Engineer: The target is the FAD assembly factor SdhE from Hyphomicrobiales: MDMESDAHTVRLRRLKFRAWHRGIREMDLIFGRFADARLAELDEADLAAFEVLLDEQDKDVFSWYCGEVPLPPEHDTPFFAKLRAFPVHQM

The starting binder is this antibody Fv: VH: QVQLVESGPEMRKPGESLKISCKTSGYLFPNDQIAWVRQLPGKGLQWMGIILPQLGSTRYHPSVQGHVTMSTDSSLTTAYLQWSSLKASDTGIYYCARRRFLDNLVIGLDSWGQGTLVTVSS VL: DIQLTQSPDSLAVSLGERATINCKSSQSLLYSYYNINFLAWYQHKSGQPPKLLFFWASTRASGVSDRFSGSGSGTDFTLTIDNLQAEDVALYYCQHSYRLPFNFGQGTKLEIK

Here is the predicted structure of the unmutated complex.
Amino acid sequence: MDMESDAHTVRLRRLKFRAWHRGIREMDLIFGRFADARLAELDEADLAAFEVLLDEQDKDVFSWYCGEVPLPPEHDTPFFAKLRAFPVHQM
Amino acid sequence: QVQLVESGPEMRKPGESLKISCKTSGYLFPNDQIAWVRQLPGKGLQWMGIILPQLGSTRYHPSVQGHVTMSTDSSLTTAYLQWSSLKASDTGIYYCARRRFLDNLVIGLDSWGQGTLVTVSS
Amino acid sequence: DIQLTQSPDSLAVSLGERATINCKSSQSLLYSYYNINFLAWYQHKSGQPPKLLFFWASTRASGVSDRFSGSGSGTDFTLTIDNLQAEDVALYYCQHSYRLPFNFGQGTKLEIK
């Protein structure tokens, strides 16, 4: 097996695991369903943005997603826009 | 062309239930929020709450929390506002509006329904 | 909760003159990271739904006349209508989107003198 291919596969597997194992149900659905549907399509910039966002507290991410408070500049990325546009409700 | 079309005028007695609708078209329904705004007799506009169609998550103004319920049906691209027990003080005009984001930042209520007159009297 | 107080409650202005409506917020609406104020202005004519005029305090919404302008930052905001026309008779509201609940101001009634 290609060592670079293994590393990428491990990274995506970890990302999907982190996306589905959140502290509130809403964030499981937002992150997890997005990861299931789009993770393989993400470029490096999107993957990095996703990893940085996954480090945040779920209540904060959800408040930004809903527009309850302003989104911090470090998360104002093309990735966040893709996340907000993704149809989370039953595909 | 974005449109929000609300259901017609309603007359009810106190204690009765009511569900009014807001049919949307011309935009991708799950991507933007729906707000409800009312105008009671002799009063200004009052923000009532928002619903996120994707998850059905709601945020209510404290003055209506527990009194109204917001919901959506994504297959019909429709938002609903309902009361299980109307009060005479609920008499007023009820607007639905799209709460739009430009990129990742909220801009406001950029498209409005025509309003639903709700009259509650004995 | 963030409260918005408009002034005046009512004003009458002659055709062709300038109308000025103020909105004061109990807390800053400026998000310094973006240098954006989360304040919007709406026009509400009798028998019609409200219409968005400005967002982010000074950004004009589509289809809004050049006679209207929005300005201000932080806690103090102004809607200005130049060369007042008969069709400008309406109620005007500010609203914030900084933090729940997203309250409106109490409204300002604009009439022709």
């Amino acid at each position: 097996m290609d060592m670079e291919s293994d590393a990428h596969t491990v990274r995506l597997r970890r990302l999907k695991f982190r996306a589905w194992h959140r502290g509130i149900r809403e964030m499981d659905l937002i992150f997890g369903r997005f990861a299931d549907a789009r993770l393989a399509e993400l470029d490096e910039a999107d993957l990095a943005a996703f990893e940085v966002l996954l480090d945040e507290q779920d209540k904060d991410v959800f408040s930004w997603y809903c527009g309850e408070v302003p989104l911090p500049p470090e998360h104002d990325t093309p990735f966040f826009a893709k996340l907000r546009a993704f149809p989370v409700h039953q595909m | 062309q974005v449109q929000l079309v609300e259901s017609g005028p309603e007359m009810r007695k106190p204690g009765e239930s009511l569900k009014i609708s807001c049919k949307t078209s011309g935009y991708l329904f799950p991507n933007d929020q729906i707000a409800w705004v009312r105008q009671l007799p002799g009063k200004g506009l009052q923000w009532m709450g928002i619903i996120l169609p994707q998850l059905g998550s709601t945020r209510y103004h404290p003055s209506v929390q527990g009194h109204v319920t917001m919901s959506t049906d994504s297959s019909l691209t429709t938002a609903y506002l309902q009361w299980s027990s109307l009060k005479a003080s609920d008499t007023g005009i009820y607007y639905c509006a799209r709460r739009r984001f430009l990129d990742n930042l909220v801009i406001g209520l950029d498209s409005w329904g025509q309003g639903t007159l709700v009259t509650v009297s004995s | 909760d963030i409260q918005l107080t408009q002034s005046p409650d009512s004003l009458a202005v002659s055709l062709g003159e300038r109308a000025t409506i103020n909105c004061k917020s109990s807390q800053s609406l400026l998000y310094s990271y973006y240098n954006i104020n989360f304040l919007a202005w709406y026009q509400h004519k009798s028998g019609q739904p409200p219409k968005l005029l400005f967002f982010w305090a000074s950004t004009r919404a589509s289809g809004v006349s050049d006679r209207f302008s929005g300005s201000g930052s932080g806690t103090d905001f102004t809607l200005t209508i130049d060369n007042l026309q008969a069709e400008d008779v309406a109620l005007y509201y500010c609203q914030h989107s900084y933090r729940l609940p997203f309250n409106f101001g109490q409204g300002t009634k604009l009439e022709i003198k």

Where does it sit?

Analyst: VH meets helical target residues around L29, C66 and R84, while VL lies along the target's E68 to P73 stretch. Numbering is sequential along each chain. Binder residues carry VH or VL; all others are the target's. Every structure and binding effect here is computed, not measured.

Engineer: Would changing F to T at VH position 101 improve our hit?

Analyst: No, it's a predicted setback. VH F101, in CDR-H3, rests against G67 and R84. Threonine hydrogen-bonds to R84 but no longer reaches G67, suggesting that the ring's span matters.

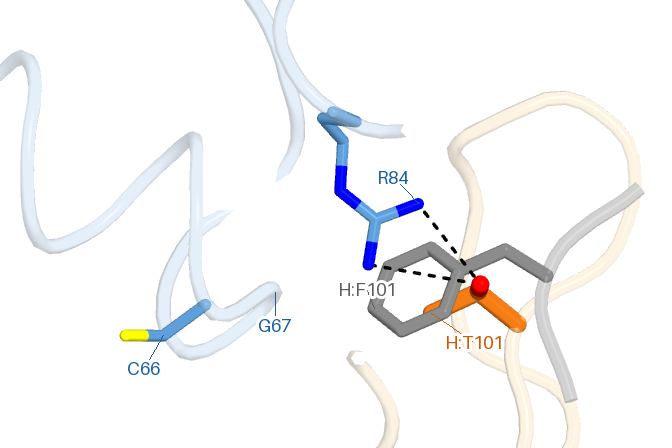
F to T at VH 101 beside C66, G67 and R84, with the old side chain gray, the new orange and the target blue. In every panel, a dashed line is a polar contact in that particular model; some don't hold up in repeat predictions, and the text doesn't count them.

Engineer: What do F to I at VH 101, Y to G at VL 34 and F to S at VL 38 do to binding?

Analyst: They weaken predicted binding. Isoleucine keeps only R84. VL 34 loses its hold on L71, P73 and D76, and VL 38 leaves P70. Removing these rings probably costs packing.

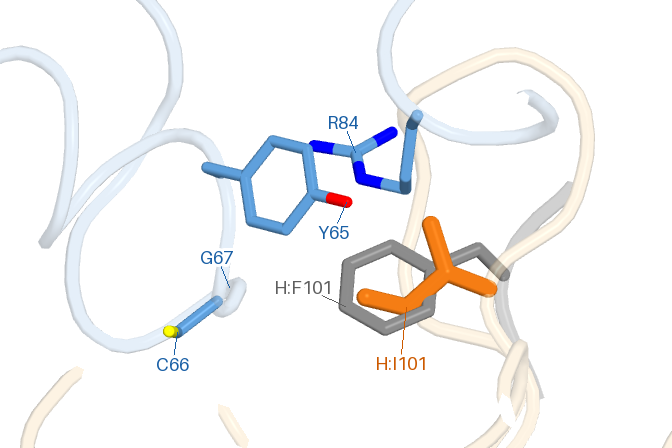
F to I at VH 101, with target Y65, C66, G67 and R84.

Engineer: What is expected from F to S at VH 29, D to N at VH 103 and S to L at VL 97?

Analyst: Probably much improved binding, so this variant becomes the parent sequence. None of these residues makes a firm target contact, but neighbouring VH P30 now lies against A85, F86 and P87. Serine may let CDR-H1 settle differently, and asparagine removes a negative charge near D76. The individual contributions can't be separated.

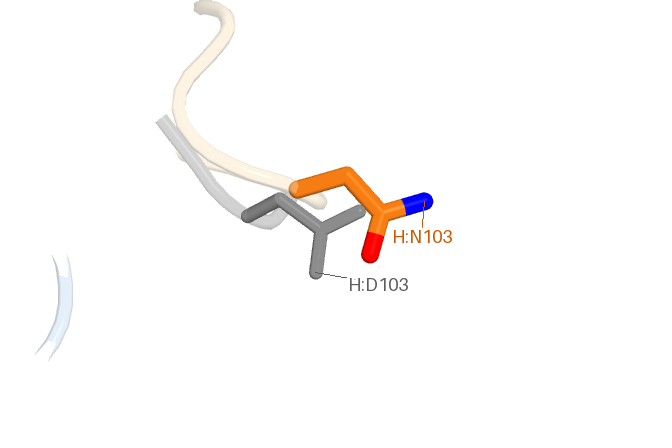
D to N at VH 103, with no target residue close enough to draw.

Engineer: Does P to V at VH 30 make this a better binder?

Analyst: No, it's predicted to be about the same, and proline stays. Valine, also small and nonpolar, retains A85 and P87 while giving up F86.

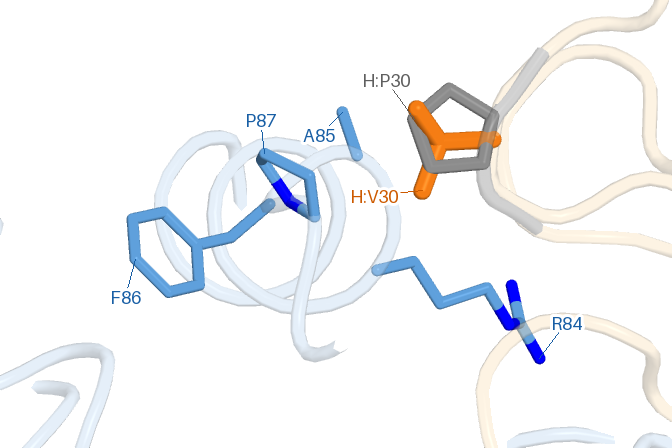
P to V at VH 30, with target R84 through P87.

Engineer: Say we change L to V at VH 52, S to D at VH 57 and L to D at VL 100. Gain, loss or no real change?

Analyst: A large predicted loss, with no reliable placement on the target. In the parent sequence, VH L52 covers Y65 and C66, VH S57 grazes E26 and VL L100 touches E68. The aspartates may repel those glutamates.

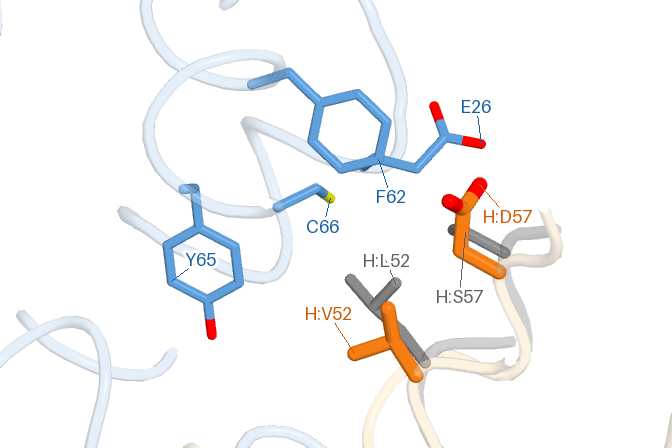
L to V at VH 52 and S to D at VH 57, with target E26, F62, Y65 and C66.

Engineer: Would swapping in the variant with N to G at VH 31 improve our hit?

Analyst: Yes, it's a predicted improvement and the new parent sequence. Asparagine leans on R84, whereas glycine forms a hydrogen bond with it, backbone to backbone. Dropping the side chain plausibly lets the main chains align.

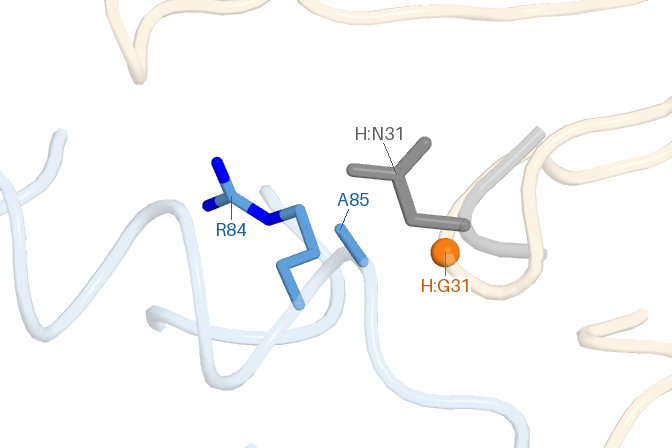
N to G at VH 31, with target R84 and A85.

Engineer: What do L to R at VH 55, N to W at VH 104 and Y to F at VL 33 do?

Analyst: They greatly weaken predicted binding. Arginine leaves leucine's patch at E26, L29 and I30 for V88. Tryptophan still bonds to D76, but loses VH N104's hydrogen bonds to R84 and the T77 and A81 backbones. VL 33 keeps P73, making the VH changes the likelier causes.

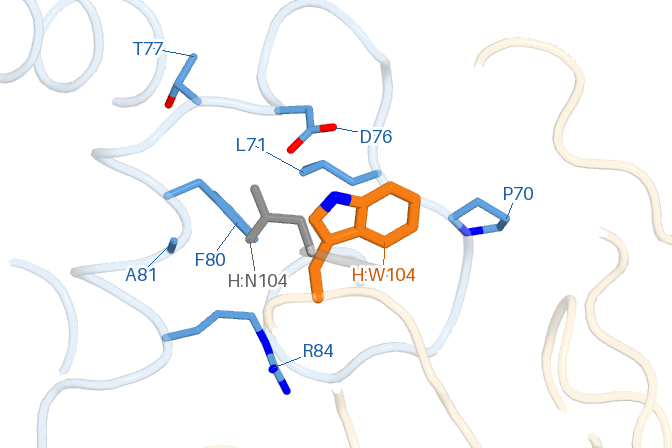
N to W at VH 104, with target residues including L71, D76, T77 and A81.

Engineer: What should we expect from Q to S at VH 54, S to W at VH 57 and Y to K at VL 33?

Analyst: Probably unchanged binding, so the parent sequence stays. Serine gives up glutamine's bonds to the V88 and H89 backbones. Tryptophan extends from F62 to C66 and E68, and lysine adds a salt bridge with D76. Gains and losses may cancel.

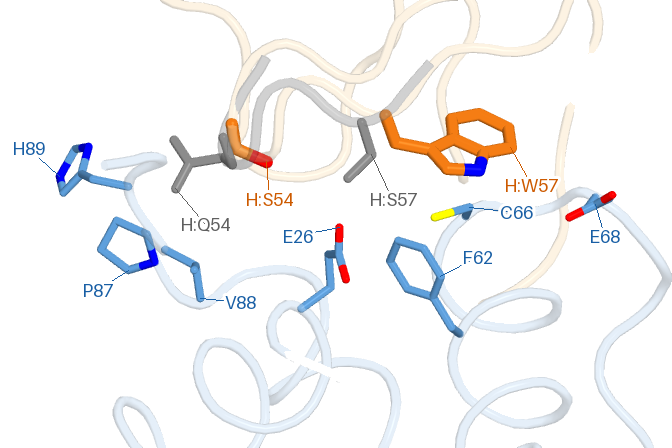
Q to S at VH 54 and S to W at VH 57, with target residues including F62, C66, V88 and H89.

Engineer: Do Q to R at VH 54, F to W at VH 101 and N to Y at VH 104 make a better binder?

Analyst: No, a far worse one in the prediction, with no dependable bound arrangement. Each side chain grows where the parent sequence already meets the target, at V88, G67 and T77 respectively. Crowding is possible, but there are no trustworthy new contacts to confirm it.

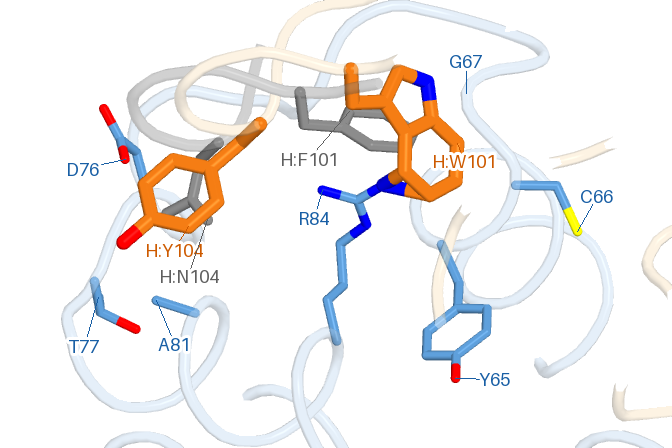
N to Y at VH 104 and F to W at VH 101, with target residues including G67, D76 and R84.

Engineer: Suppose we change L to K at VH 55, R to K at VH 59 and N to G at VH 104. Gain, loss or neither?

Analyst: A large predicted loss, and the binder's position becomes uncertain. Glycine cannot supply asparagine's side-chain hydrogen bonds. VH K55 would bring charge to nonpolar L29 and I30, while VH K59 might not reproduce arginine's salt bridge with E68.

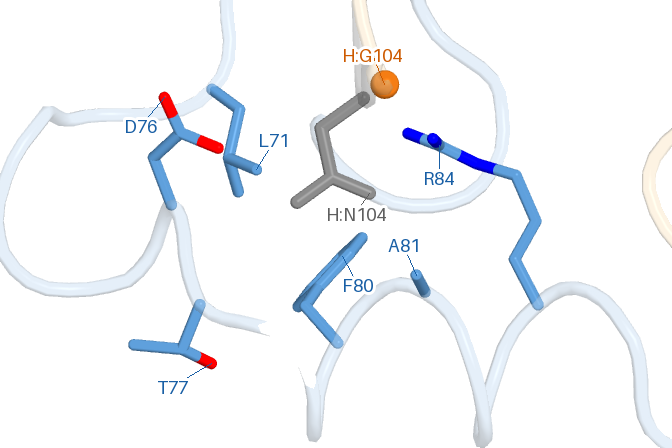
N to G at VH 104, laid onto the parent sequence's pose, with target residues including D76, T77 and A81.

Engineer: Would Y to R at VL 33 improve our hit?

Analyst: No, it's a lateral change in predicted binding and isn't kept. Both side chains touch P73. Arginine adds a salt bridge with E74, which apparently brings little net benefit.

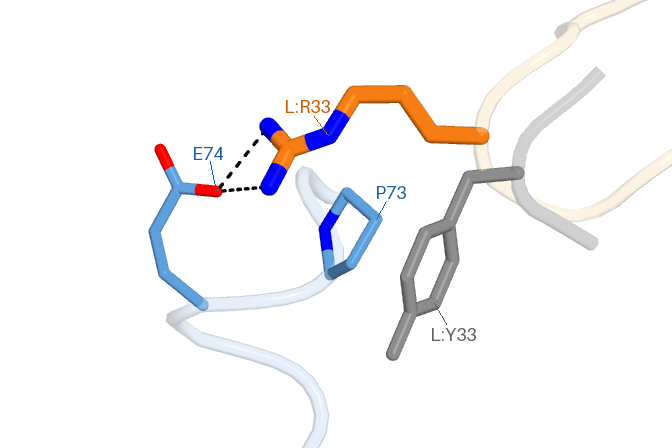
Y to R at VL 33, with target P73 and E74.

Engineer: What does Y to N at VL 34 do?

Analyst: Nothing notable; predicted binding holds steady and tyrosine stays. Asparagine loses the L71 backbone bond and the D76 contact, and only brushes P73. VL Y31 picks up P72, perhaps compensating.

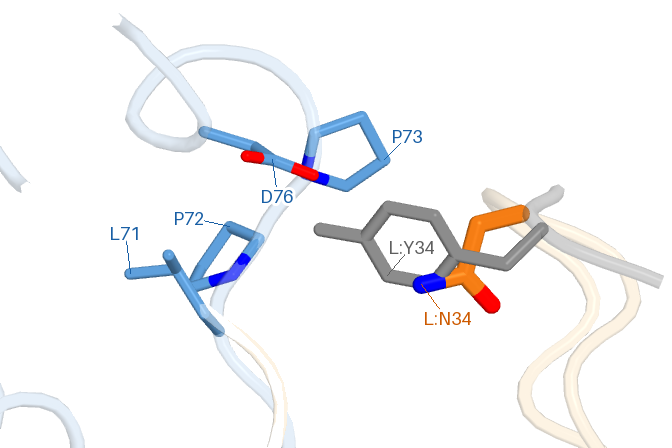
Y to N at VL 34, with target L71, P72, P73 and D76.

Engineer: What is the expected outcome of S to Y at VH 29, L to I at VH 55 and Y to D at VL 31?

Analyst: Probably diminished binding. Isoleucine keeps I30 but trades E26 and L29 for F62 and V88. Aspartate scarcely reaches P70, where VL Y31 covers both P70 and P73. Prolines pack well against aromatic rings, so that loss may matter. VH Y29 makes no lasting contact.

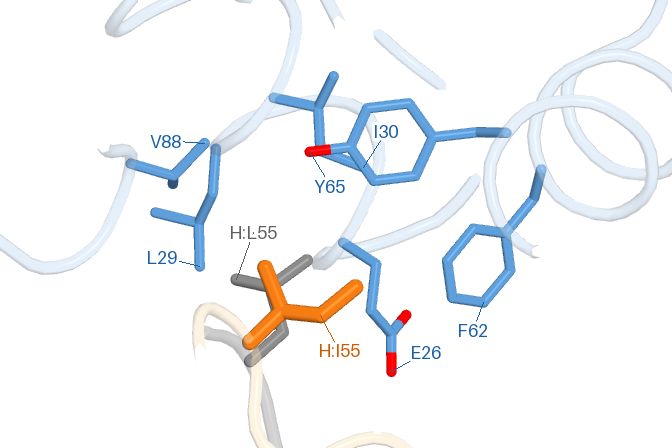
L to I at VH 55, with target residues including E26, L29, I30 and F62.

Engineer: Do F to Y at VH 101, Y to P at VL 33 and F to Y at VL 38 make a better binder?

Analyst: Yes, they're predicted to, and this becomes the parent sequence. VH Y101 keeps a ring against G67 and R84 and adds hydrogen bonds to the backbones of Y65, C66 and G67. VL 33 and VL 38 still meet P73 and P70 respectively. The VH hydroxyl is a plausible explanation, though no variant isolates it.

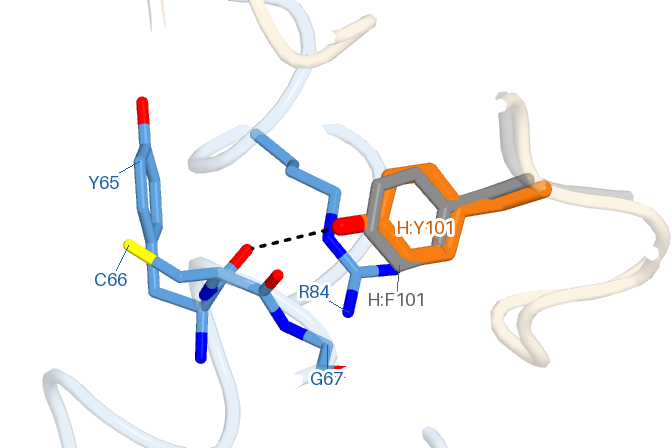
F to Y at VH 101, with target Y65, C66, G67 and R84.

Engineer: Say we change G to Y at VH 31, Q to L at VH 33 and N to L at VH 104. Gain, loss or no real change?

Analyst: A large predicted loss. All three still touch the target, but hydrogen bonds disappear: VH 31's with R84, VH 33's with C66, and VH 104's with D76, T77 and R84. Nonpolar packing seems a poor substitute here.

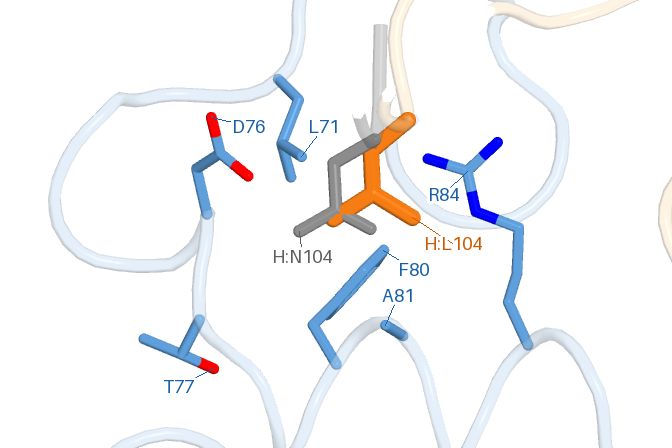
N to L at VH 104, with target residues including D76, T77, F80 and R84.

Engineer: Would S to F at VH 29, Y to F at VH 101 and Y to L at VL 38 improve on the parent sequence?

Analyst: No, that's a predicted setback. Without the hydroxyl, VH 101 loses its bonds to Y65 through G67, and leucine only skims P70. VH G31 also loses its R84 bond, possibly because the bulkier VH 29 shifts CDR-H1.

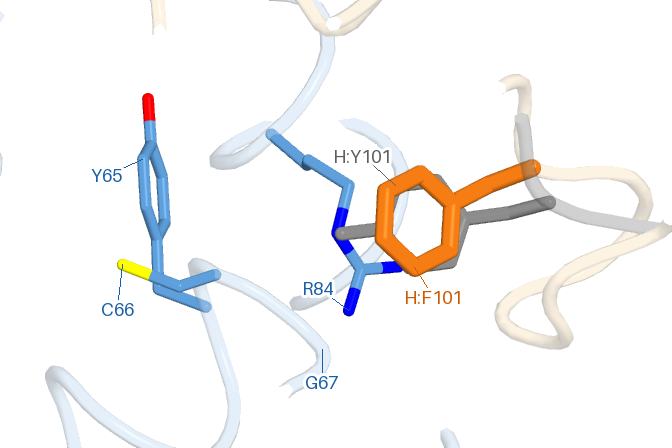
Y to F at VH 101, with target Y65, C66, G67 and R84.

Engineer: Which design comes out best?

Analyst: The one carrying VH S29, G31, Y101 and N103 with VL P33, Y38 and L97. Its interface is confidently modelled, and its predicted binding is far better than at the start: VH: QVQLVESGPEMRKPGESLKISCKTSGYLSPGDQIAWVRQLPGKGLQWMGIILPQLGSTRYHPSVQGHVTMSTDSSLTTAYLQWSSLKASDTGIYYCARRRYLNNLVIGLDSWGQGTLVTVSS VL: DIQLTQSPDSLAVSLGERATINCKSSQSLLYSPYNINYLAWYQHKSGQPPKLLFFWASTRASGVSDRFSGSGSGTDFTLTIDNLQAEDVALYYCQHLYRLPFNFGQGTKLEIK

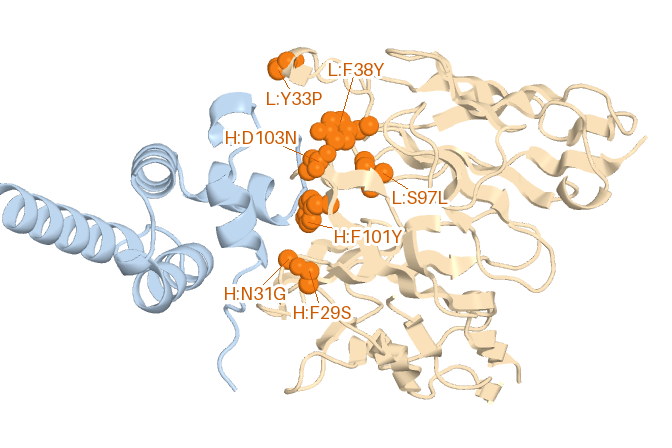
The final complex, target pale blue and binder pale orange, with side chains that differ from the start as orange spheres.

Engineer: So what does this target want from a binder?

Analyst: The predictions favor hydrogen bonds to its exposed backbone. VH Q33, R99 and Y101 supply them around C66 and G67, and VH Q54 at V88 and H89. Compact, polar VH N104 bonds to T77 and the D76 side chain. Glycine is favored over asparagine at VH 31, and a small VH 29 may help that loop.

Around those bonds, they favor leucine at VH 55 against L29 and I30, a positive VH R59 beside E68, and aromatic rings at VL 31 and 38 over P70. VH 30, VL 33 and VL 34 tolerate some variation.

They argue against replacing VH N104 or L55, removing the ring at VH 101, or placing acids near E26 and E68. Most of those warnings come from combined changes, so the blame on any one residue remains an inference.